The target is 3-hydroxyacyl-ACP dehydratase from Bacteroidota.

Target sequence: MGILDLVIAEGGALKQFIPQRNPIIMVERLHLAEGGKTISSLTIMPDNIFCKDGFLEEPGLIENIAQTAALGVGYAYSNQSKNVPTGYIGAIQKLTIHKLPKSNSVICTEVNVEHEVFNTTLINGKISCEGEILVECSMKIFLDEKK

Starting binder sequence: MEELEVLEADGYRVLVYRRLERSRELDIEAERLMVGDKPVHVLRDEDGEVIYVIVDNEPVSEEEFEEILEAVR

This is the structural model for those sequences.
Amino acid sequence: MGILDLVIAEGGALKQFIPQRNPIIMVERLHLAEGGKTISSLTIMPDNIFCKDGFLEEPGLIENIAQTAALGVGYAYSNQSKNVPTGYIGAIQKLTIHKLPKSNSVICTEVNVEHEVFNTTLINGKISCEGEILVECSMKIFLDEKK
Amino acid sequence: MEELEVLEADGYRVLVYRRLERSRELDIEAERLMVGDKPVHVLRDEDGEVIYVIVDNEPVSEEEFEEILEAVR
């Protein structure tokens, strides 16, 4: 049984954990969210706003990683009956995009929290497709609890 | 300025990105600013060039979006 066979939440249920909505939401299924690790997946539909010429392009990949990180935070806050904060990207470091994933494929995104200091979270993110790593980065995420 | 596209769906307008160089480590800076009453998120490459711009999960009119583009360039 692979990790993608276990689904904690999917589709509309993700709206309780993150603020993004169609057409900007870039995560579809939550598979794991514990211990600072979050795993999500997304079926890349051909009409995804960030698809061009049959591939999910860079803005979609960046959003997918950031929103996967936000899913982990939102899920944790929801489980504690806390108001889910809004996060935004502060910086992306050591971003490497090896290859764009094709439309109609499923990408798997793993985020690991490295450090948390005040309202800043440093994560490492990876996107894979069929076992091949396509994207890697470190990302600084700021949490905005005013919302 | 490089070739940029305006992407539109369901009243949302997302600017637009520069294609990023593949298989190379890149650093990207993000900023958040207010244009009128709209919070705007801008990602820029190492040279300060805009990669993409998005408004905080809100639909924007074409007129509002043009104001945002002028503010971030």

All structures and changes in binding described here are computed predictions, not experimental observations.

## Variant 1: E25M/D27E

In the starting binder, Glu25 rests against target Lys94 and Asp27 hydrogen-bonds to that residue's backbone. With E25M/D27E the modelled interface deteriorates, so the starting sequence remains the working design. Met25 preserves the packing, but Glu27 only grazes the target, and salt bridges to target Glu57 and Asp144 disappear. Glutamate may be too long for the bond that aspartate makes.

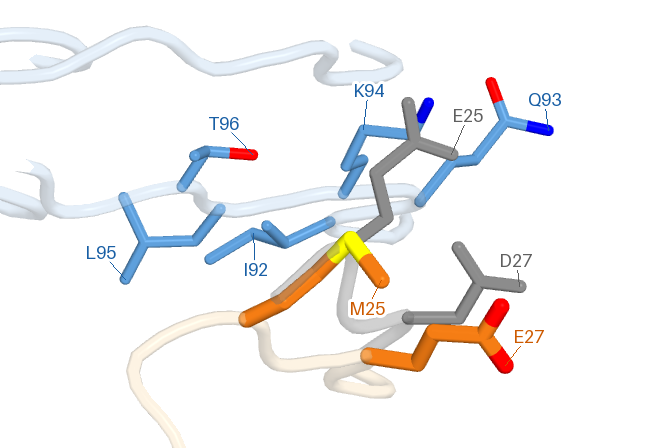
E25M/D27E beside target Gln93, Lys94 and Leu95, with old side chains in gray, new ones in orange and target residues in blue. Each close-up shows one of several predicted models, with close polar atoms joined by dashes; the description keeps to bonds found in a majority of the models.

## Variant 2: R19N/L20K

Binder Arg19 forms a salt bridge with target Glu57, while Leu20 contacts target Glu58 through packing and a backbone hydrogen bond. R19N/L20K comes out ahead in the prediction and becomes the working design. Neither new residue makes much contact, but binder Arg18 takes over the bridge to Glu57 and Ser23 bonds to the backbone of target Ile97. This rearrangement may outweigh the losses elsewhere.

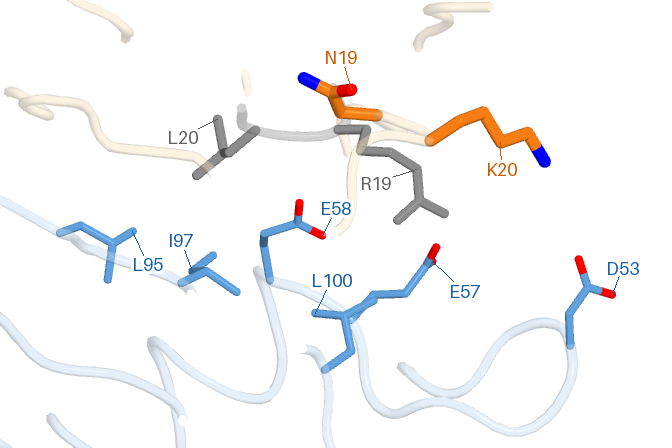
R19N/L20K near target Glu57, Glu58 and Ile97.

## Variant 3: L7V/R18L/Y52H

Binder Leu7 lies against target Ile49 and Phe50, and Arg18 pairs with target Glu57 beside Lys52. Binder Tyr52 touches target Phe50 and Pro59 and hydrogen-bonds to Glu63. L7V/R18L/Y52H is predicted to destabilize the complex severely and is discarded. No reliable binding arrangement emerges, possibly because three contact residues shrink at once.

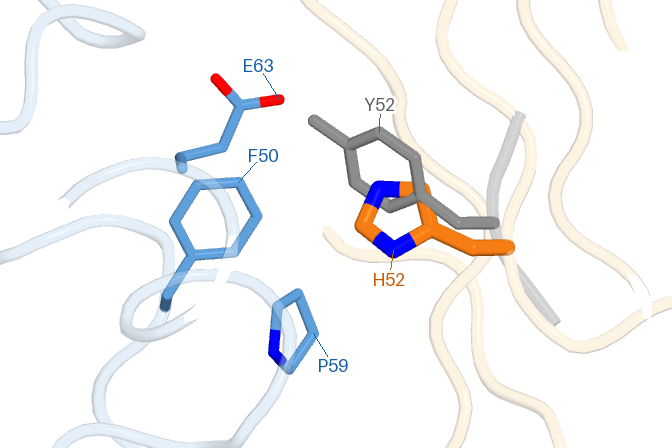
Y52H with target Phe50, Pro59 and Glu63.

## Variant 4: L7F/K20R/I28V

Besides Leu7 on target Ile49 and Phe50, this variant alters binder Lys20, which has no lasting contact, and Ile28, which packs against target Ile92 and pairs with its backbone. L7F/K20R/I28V falls far behind the working design in the prediction. The model cannot place the binder with confidence, leaving the responsible mutation unclear.

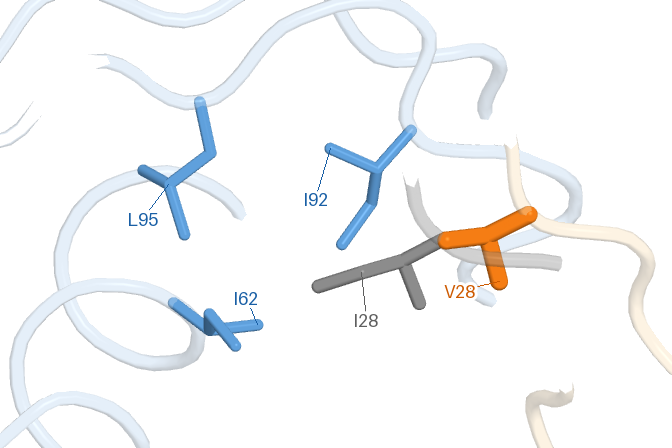
I28V among target Ile62, Ile92 and Leu95.

## Variant 5: K20E/E21F/R22P

Binder Lys20 and Glu21 make no persistent target contact, while Arg22 leans on target Phe55. K20E/E21F/R22P is expected to reduce affinity and is not kept. Phe21 reaches target Glu58, but Pro22 holds nothing, and binder Ser23 and Arg24 lose their links to target Ile97 and Glu58. Proline may constrain the loop, and its more negative charge probably suits Glu58 poorly.

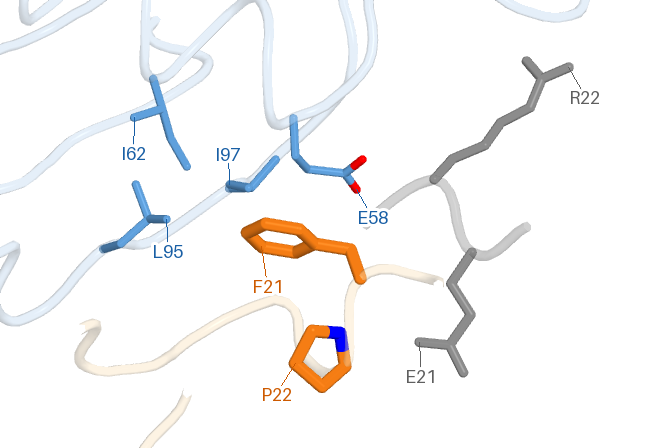
R22P and E21F near target Glu58 and Ile97, with the old binder superposed on the new pose.

## Variant 6: L26M/E29I

Binder Leu26 meets target Leu95 through both backbone and side chain, whereas Glu29 only brushes target Gly90 and Ala91. The modelled interface deteriorates with L26M/E29I, and the working design stands. Met26 adds a backbone bond to target Lys94, and Ile29 stays peripheral. The cost may lie in the preceding loop, where Ser23 and Arg24 again release target Ile97 and Glu58.

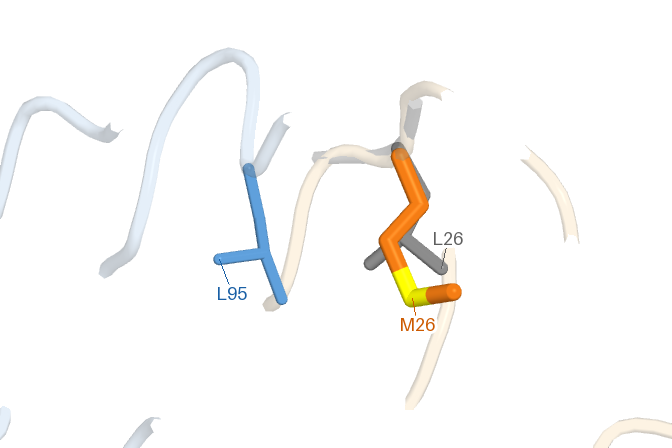
L26M against target Leu95.

## Variant 7: E29K/A30G

Next to the peripheral Glu29, binder Ala30 packs against target Ile89 and Gly90 and shares a backbone hydrogen bond with Gly90. E29K/A30G is predicted to stabilize the complex, and both mutations are carried forward. Gly30 keeps the bond, Lys29 hardly engages, and binder Leu43 and Val14 now reach target Ile89 and Phe50, respectively. Removing the methyl group may let the surfaces settle closer, although the charge reversal could also contribute.

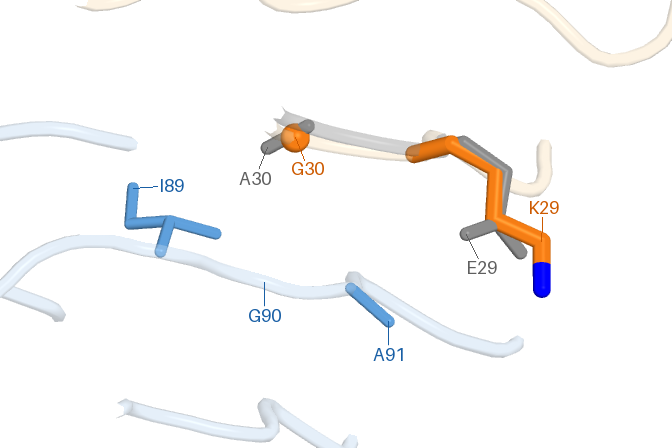
A30G and E29K along target Ile89, Gly90 and Ala91.

## Variant 8: E25S/D27H

Binder Glu25 now touches target Lys94 and hydrogen-bonds to Thr96, while Asp27 still holds the Lys94 backbone. E25S/D27H comes out behind in the prediction and is dropped. Both replacements merely skim the target, and binder Arg24 loses its backbone bond to target Ile97. The two acidic side chains seem to help secure this stretch.

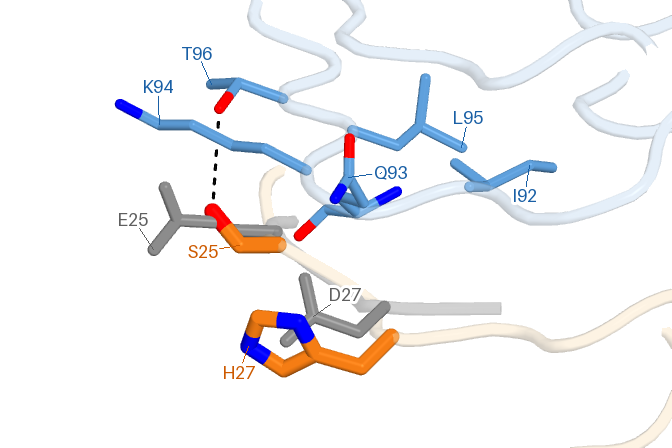
E25S/D27H beside target Gln93, Lys94 and Thr96.

## Variant 9: R24L/E31D

Binder Arg24 forms a salt bridge with target Glu58 and meets Ile97 through backbone and side chain. Binder Glu31 scarcely reaches target Tyr88 and Ile89. R24L/E31D is expected to reduce affinity, leaving the working design unchanged. Leu24 retains only the backbone bond and Asp31 remains marginal, so losing the positive partner of Glu58 is a plausible cause.

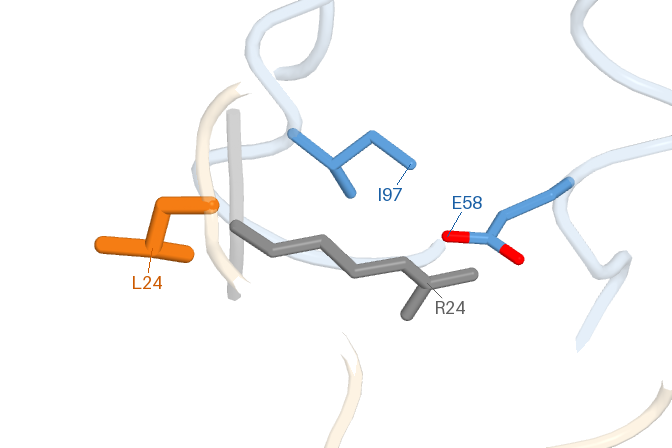
R24L with target Glu58 and Ile97.

## Variant 10: S23E/I28V

Binder Ser23 hydrogen-bonds to the backbone of target Ile97, and Ile28 sits on target Ile92. S23E/I28V is predicted to destabilize the complex and is set aside. Glu23 gives up the bond for packing against target His98, while Val28 keeps the contacts of isoleucine with less bulk. Either the missing bond or looser packing could be responsible.

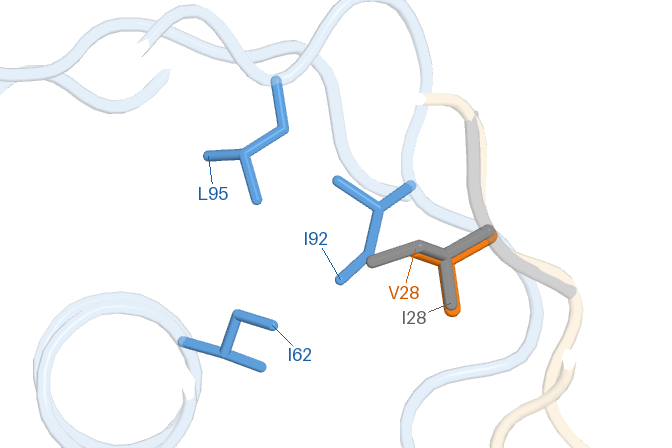
I28V next to target Ile62, Ile92 and Leu95.

## Variant 11: Y17L/K20L/S23N

Binder Tyr17 and Lys20 have no stable target partner, and Ser23 bonds to the backbone of target Ile97. With Y17L/K20L/S23N the modelled interface improves, giving a new working design. Leu17 stays out of contact, but the restored Leu20 packs against target Glu58 and Ile97 and regains its backbone bond to Glu58. Asn23 pairs with the Ile97 backbone and hydrogen-bonds to target His98, while binder Arg22 bridges to Glu58. The gain probably belongs to this better-anchored loop as a whole.

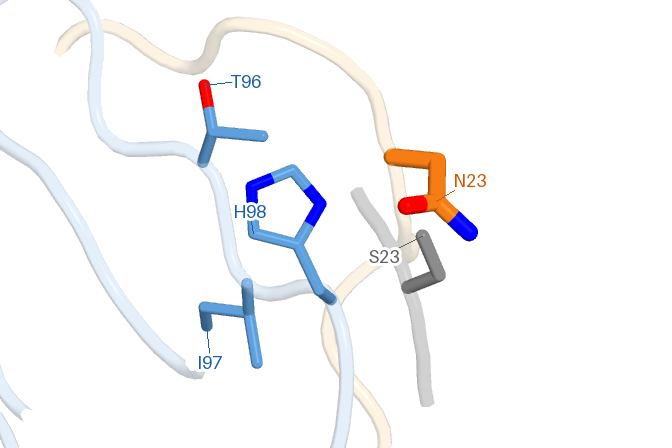
S23N beside target Thr96, Ile97 and His98, with the old binder superposed on the new pose.

## Variant 12: I28V/G30A

Binder Ile28 and Gly30 pair with the backbones of target Ile92 and Gly90, respectively, and Ile28 adds side-chain packing. I28V/G30A comes out behind in the prediction and is not adopted. Both bonds survive and Ala30 touches target Ile89 and Gly90, but binder Arg32 loses target Asp144, His41 loses Tyr88, and Leu20 loses Ile97. This fits a preference for glycine at position 30, though valine appears in other unfavorable variants too.

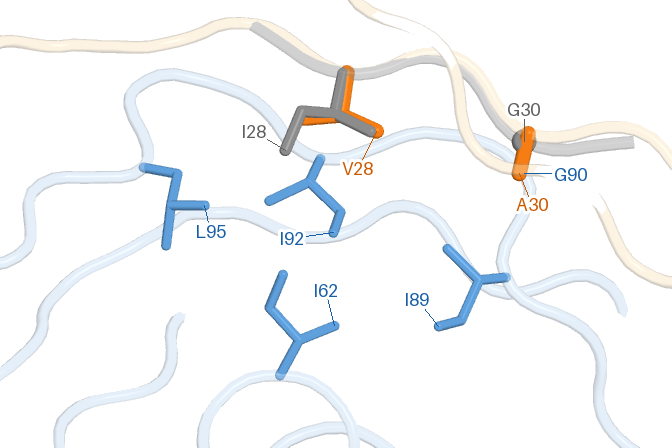
I28V/G30A along target Ile89, Gly90 and Ile92.

## Variant 13: E8M/R22H/L43H

Binder Glu8 grazes target Ile49, Arg22 bridges to target Glu58 while lying across Ile97 and Leu100, and Leu43 rests on target Ile89. E8M/R22H/L43H is expected to reduce affinity sharply and is discarded. Met8 makes no lasting contact. His22 offers Glu58 only a hydrogen bond and leaves Ile97, and binder Leu20 loses its backbone bond to Glu58 and its packing on Ile97. His43 still touches Ile89, but its polar ring may suit that nonpolar neighbor poorly.

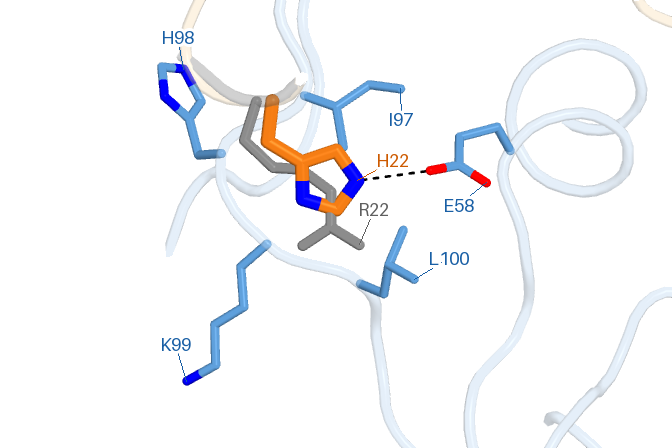
R22H among target Glu58, Ile97 and Leu100.

## Variant 14: A9L/G30E/L43I

Binder Ala9 fits against target Pro23 and Ile49, Gly30 bonds to target Gly90, and Leu43 contacts target Ile89. A9L/G30E/L43I lands far behind the working design in the prediction, with no trustworthy model of the complex. Crowding at the formerly small positions 9 and 30 is a reasonable but unconfirmed explanation.

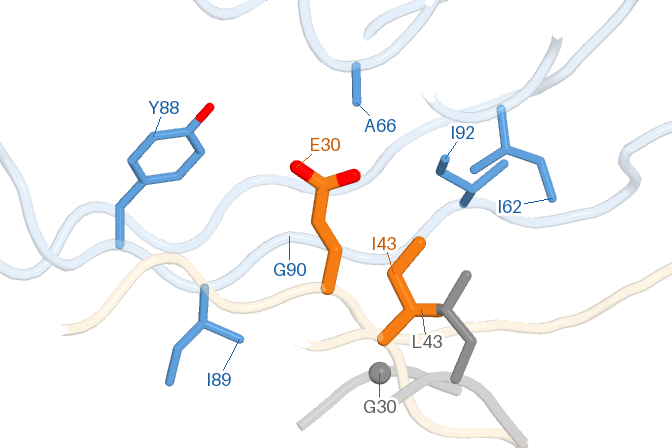
G30E and L43I near target Ile62, Ile89 and Gly90.

## Variant 15: L7F/L26I/D27A

Binder Leu7 covers target Ile49 and Phe50, Leu26 pairs with the backbones of target Lys94 and Leu95, and Asp27 also bonds to Lys94. The modelled interface deteriorates greatly with L7F/L26I/D27A, which is not retained. Phe7 keeps its partners, but Ile26 and Ala27 both release Lys94, and binder Leu20 slips off target Ile97. Weakened strand pairing is a likely contributor.

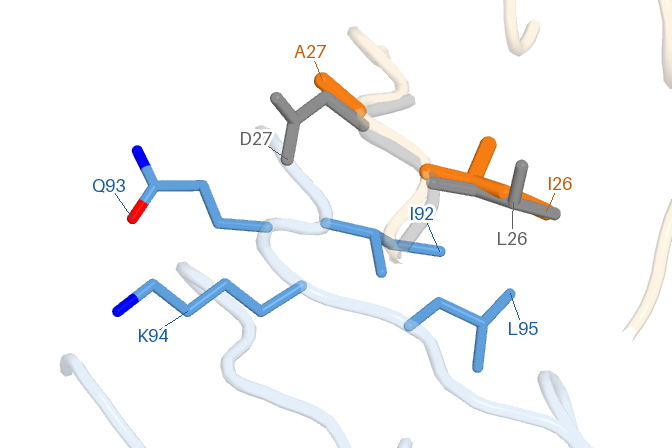
L26I and D27A beside target Ile92, Lys94 and Leu95.

## Variant 16: D10G/R24M/L43Y

Binder Asp10 lightly touches target Pro23, Arg24 now only skirts target Leu95 and Thr96, and Leu43 packs against target Ile89. D10G/R24M/L43Y is predicted to destabilize the complex strongly, so the working design stays. Gly10 and Met24 contribute little contact. Tyr43 still meets Ile89, but binder His41 loses its bond to that residue's backbone, and Leu20 loses its bond to target Glu58 and its packing on Ile97. The larger ring may displace the binder.

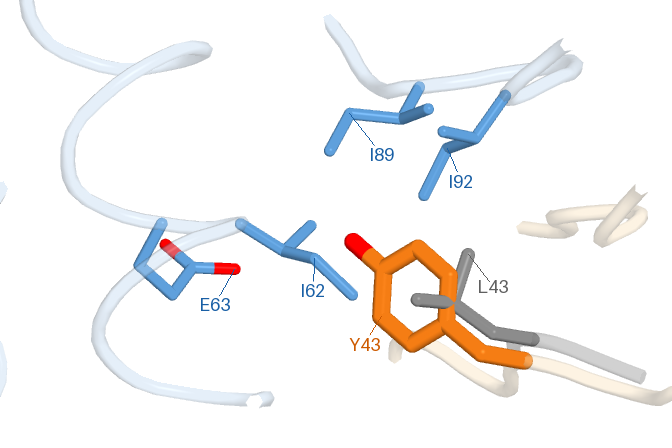
L43Y among target Ile62, Glu63, Ile89 and Ile92.

## Variant 17: L20R/R32F/H41S

Binder Leu20 engages target Glu58 and Ile97, Arg32 lies on target Tyr88 and bridges to Asp144, and His41 touches Tyr88 and Ile89 while bonding to the latter's backbone. L20R/R32F/H41S is expected to reduce affinity and is dropped. Arg20 finds no steady partner, Phe32 keeps only the packing, and Ser41 hardly reaches Tyr88. Any of these losses could explain the result.

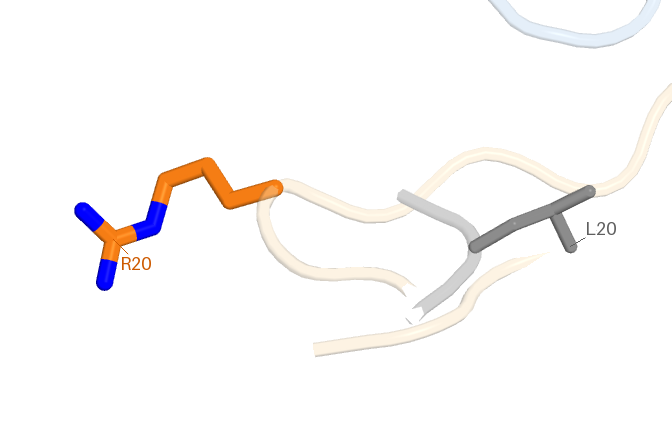
L20R, with the old binder superposed on the new pose and no target residue close enough to be drawn.

## Variant 18: R22K/I28L

Binder Arg22 contacts target Glu58, Ile97 and Leu100, and Ile28 contacts target Ile92. R22K/I28L comes out about level in the prediction, and the working design is retained. Both replacements reproduce the earlier contacts, although binder Leu20 leaves target Ile97. Preserving charge at position 22 and nonpolar bulk at position 28 appears sufficient.

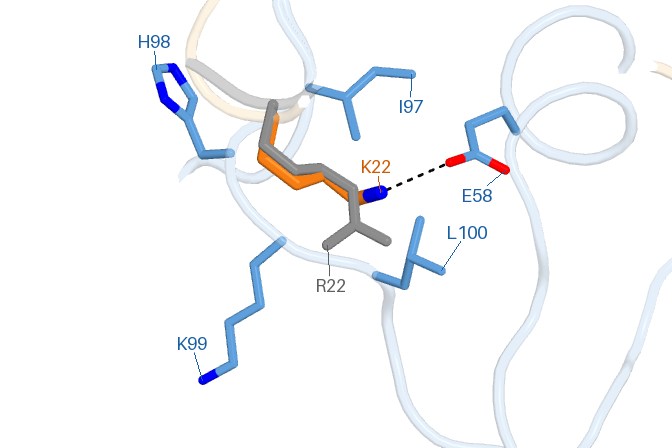
R22K among target Glu58, Ile97 and Leu100.

## The final design and what the target prefers

The best design is variant 11, which differs from the start by Y17L/R19N/S23N/E29K/A30G. It comes out far ahead of the starting binder in the prediction, with a confidently modelled interface.

Final binder sequence: MEELEVLEADGYRVLVLRNLERNRELDIKGERLMVGDKPVHVLRDEDGEVIYVIVDNEPVSEEEFEEILEAVR

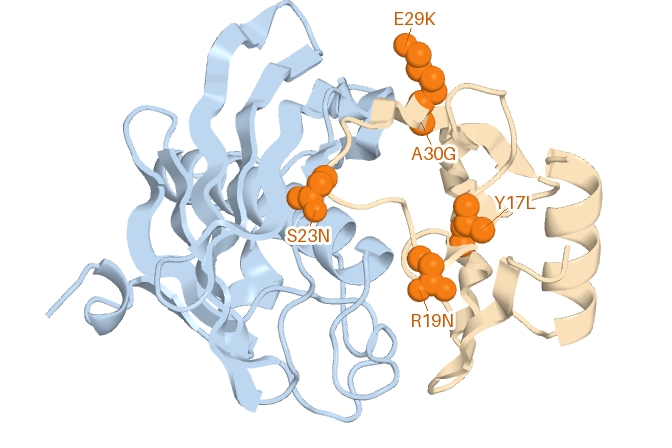
The final complex, with the target in pale blue, the binder in pale orange and side chains that differ from the start as orange spheres.

Because mutations were always combined, individual preferences remain inferences. The predictions favor a binder strand that pairs with the target backbone from Gly90 to Leu95, with leucine at binder position 26, aspartate at 27, isoleucine or leucine at 28 and glycine at 30. In the preceding loop they favor Leu20 and a long, positive side chain at 22 against target Glu58 and Ile97, with Asn23 bonding to Ile97 and His98.

Around this core, binder Leu7, Ala9 and Tyr12 cover target Pro23, Ile24, Ile49 and Phe50, while His41 and Leu43 meet target Tyr88 and Ile89. Binder Arg18, Arg32 and Tyr52 supply polar partners for target Glu57, Asp144 and Glu63, respectively. The predictions disfavor variants that replace Asp27, shorten Ile28 to valine, enlarge Gly30, put a ring at position 43 or remove the positive charges facing the target's acidic residues.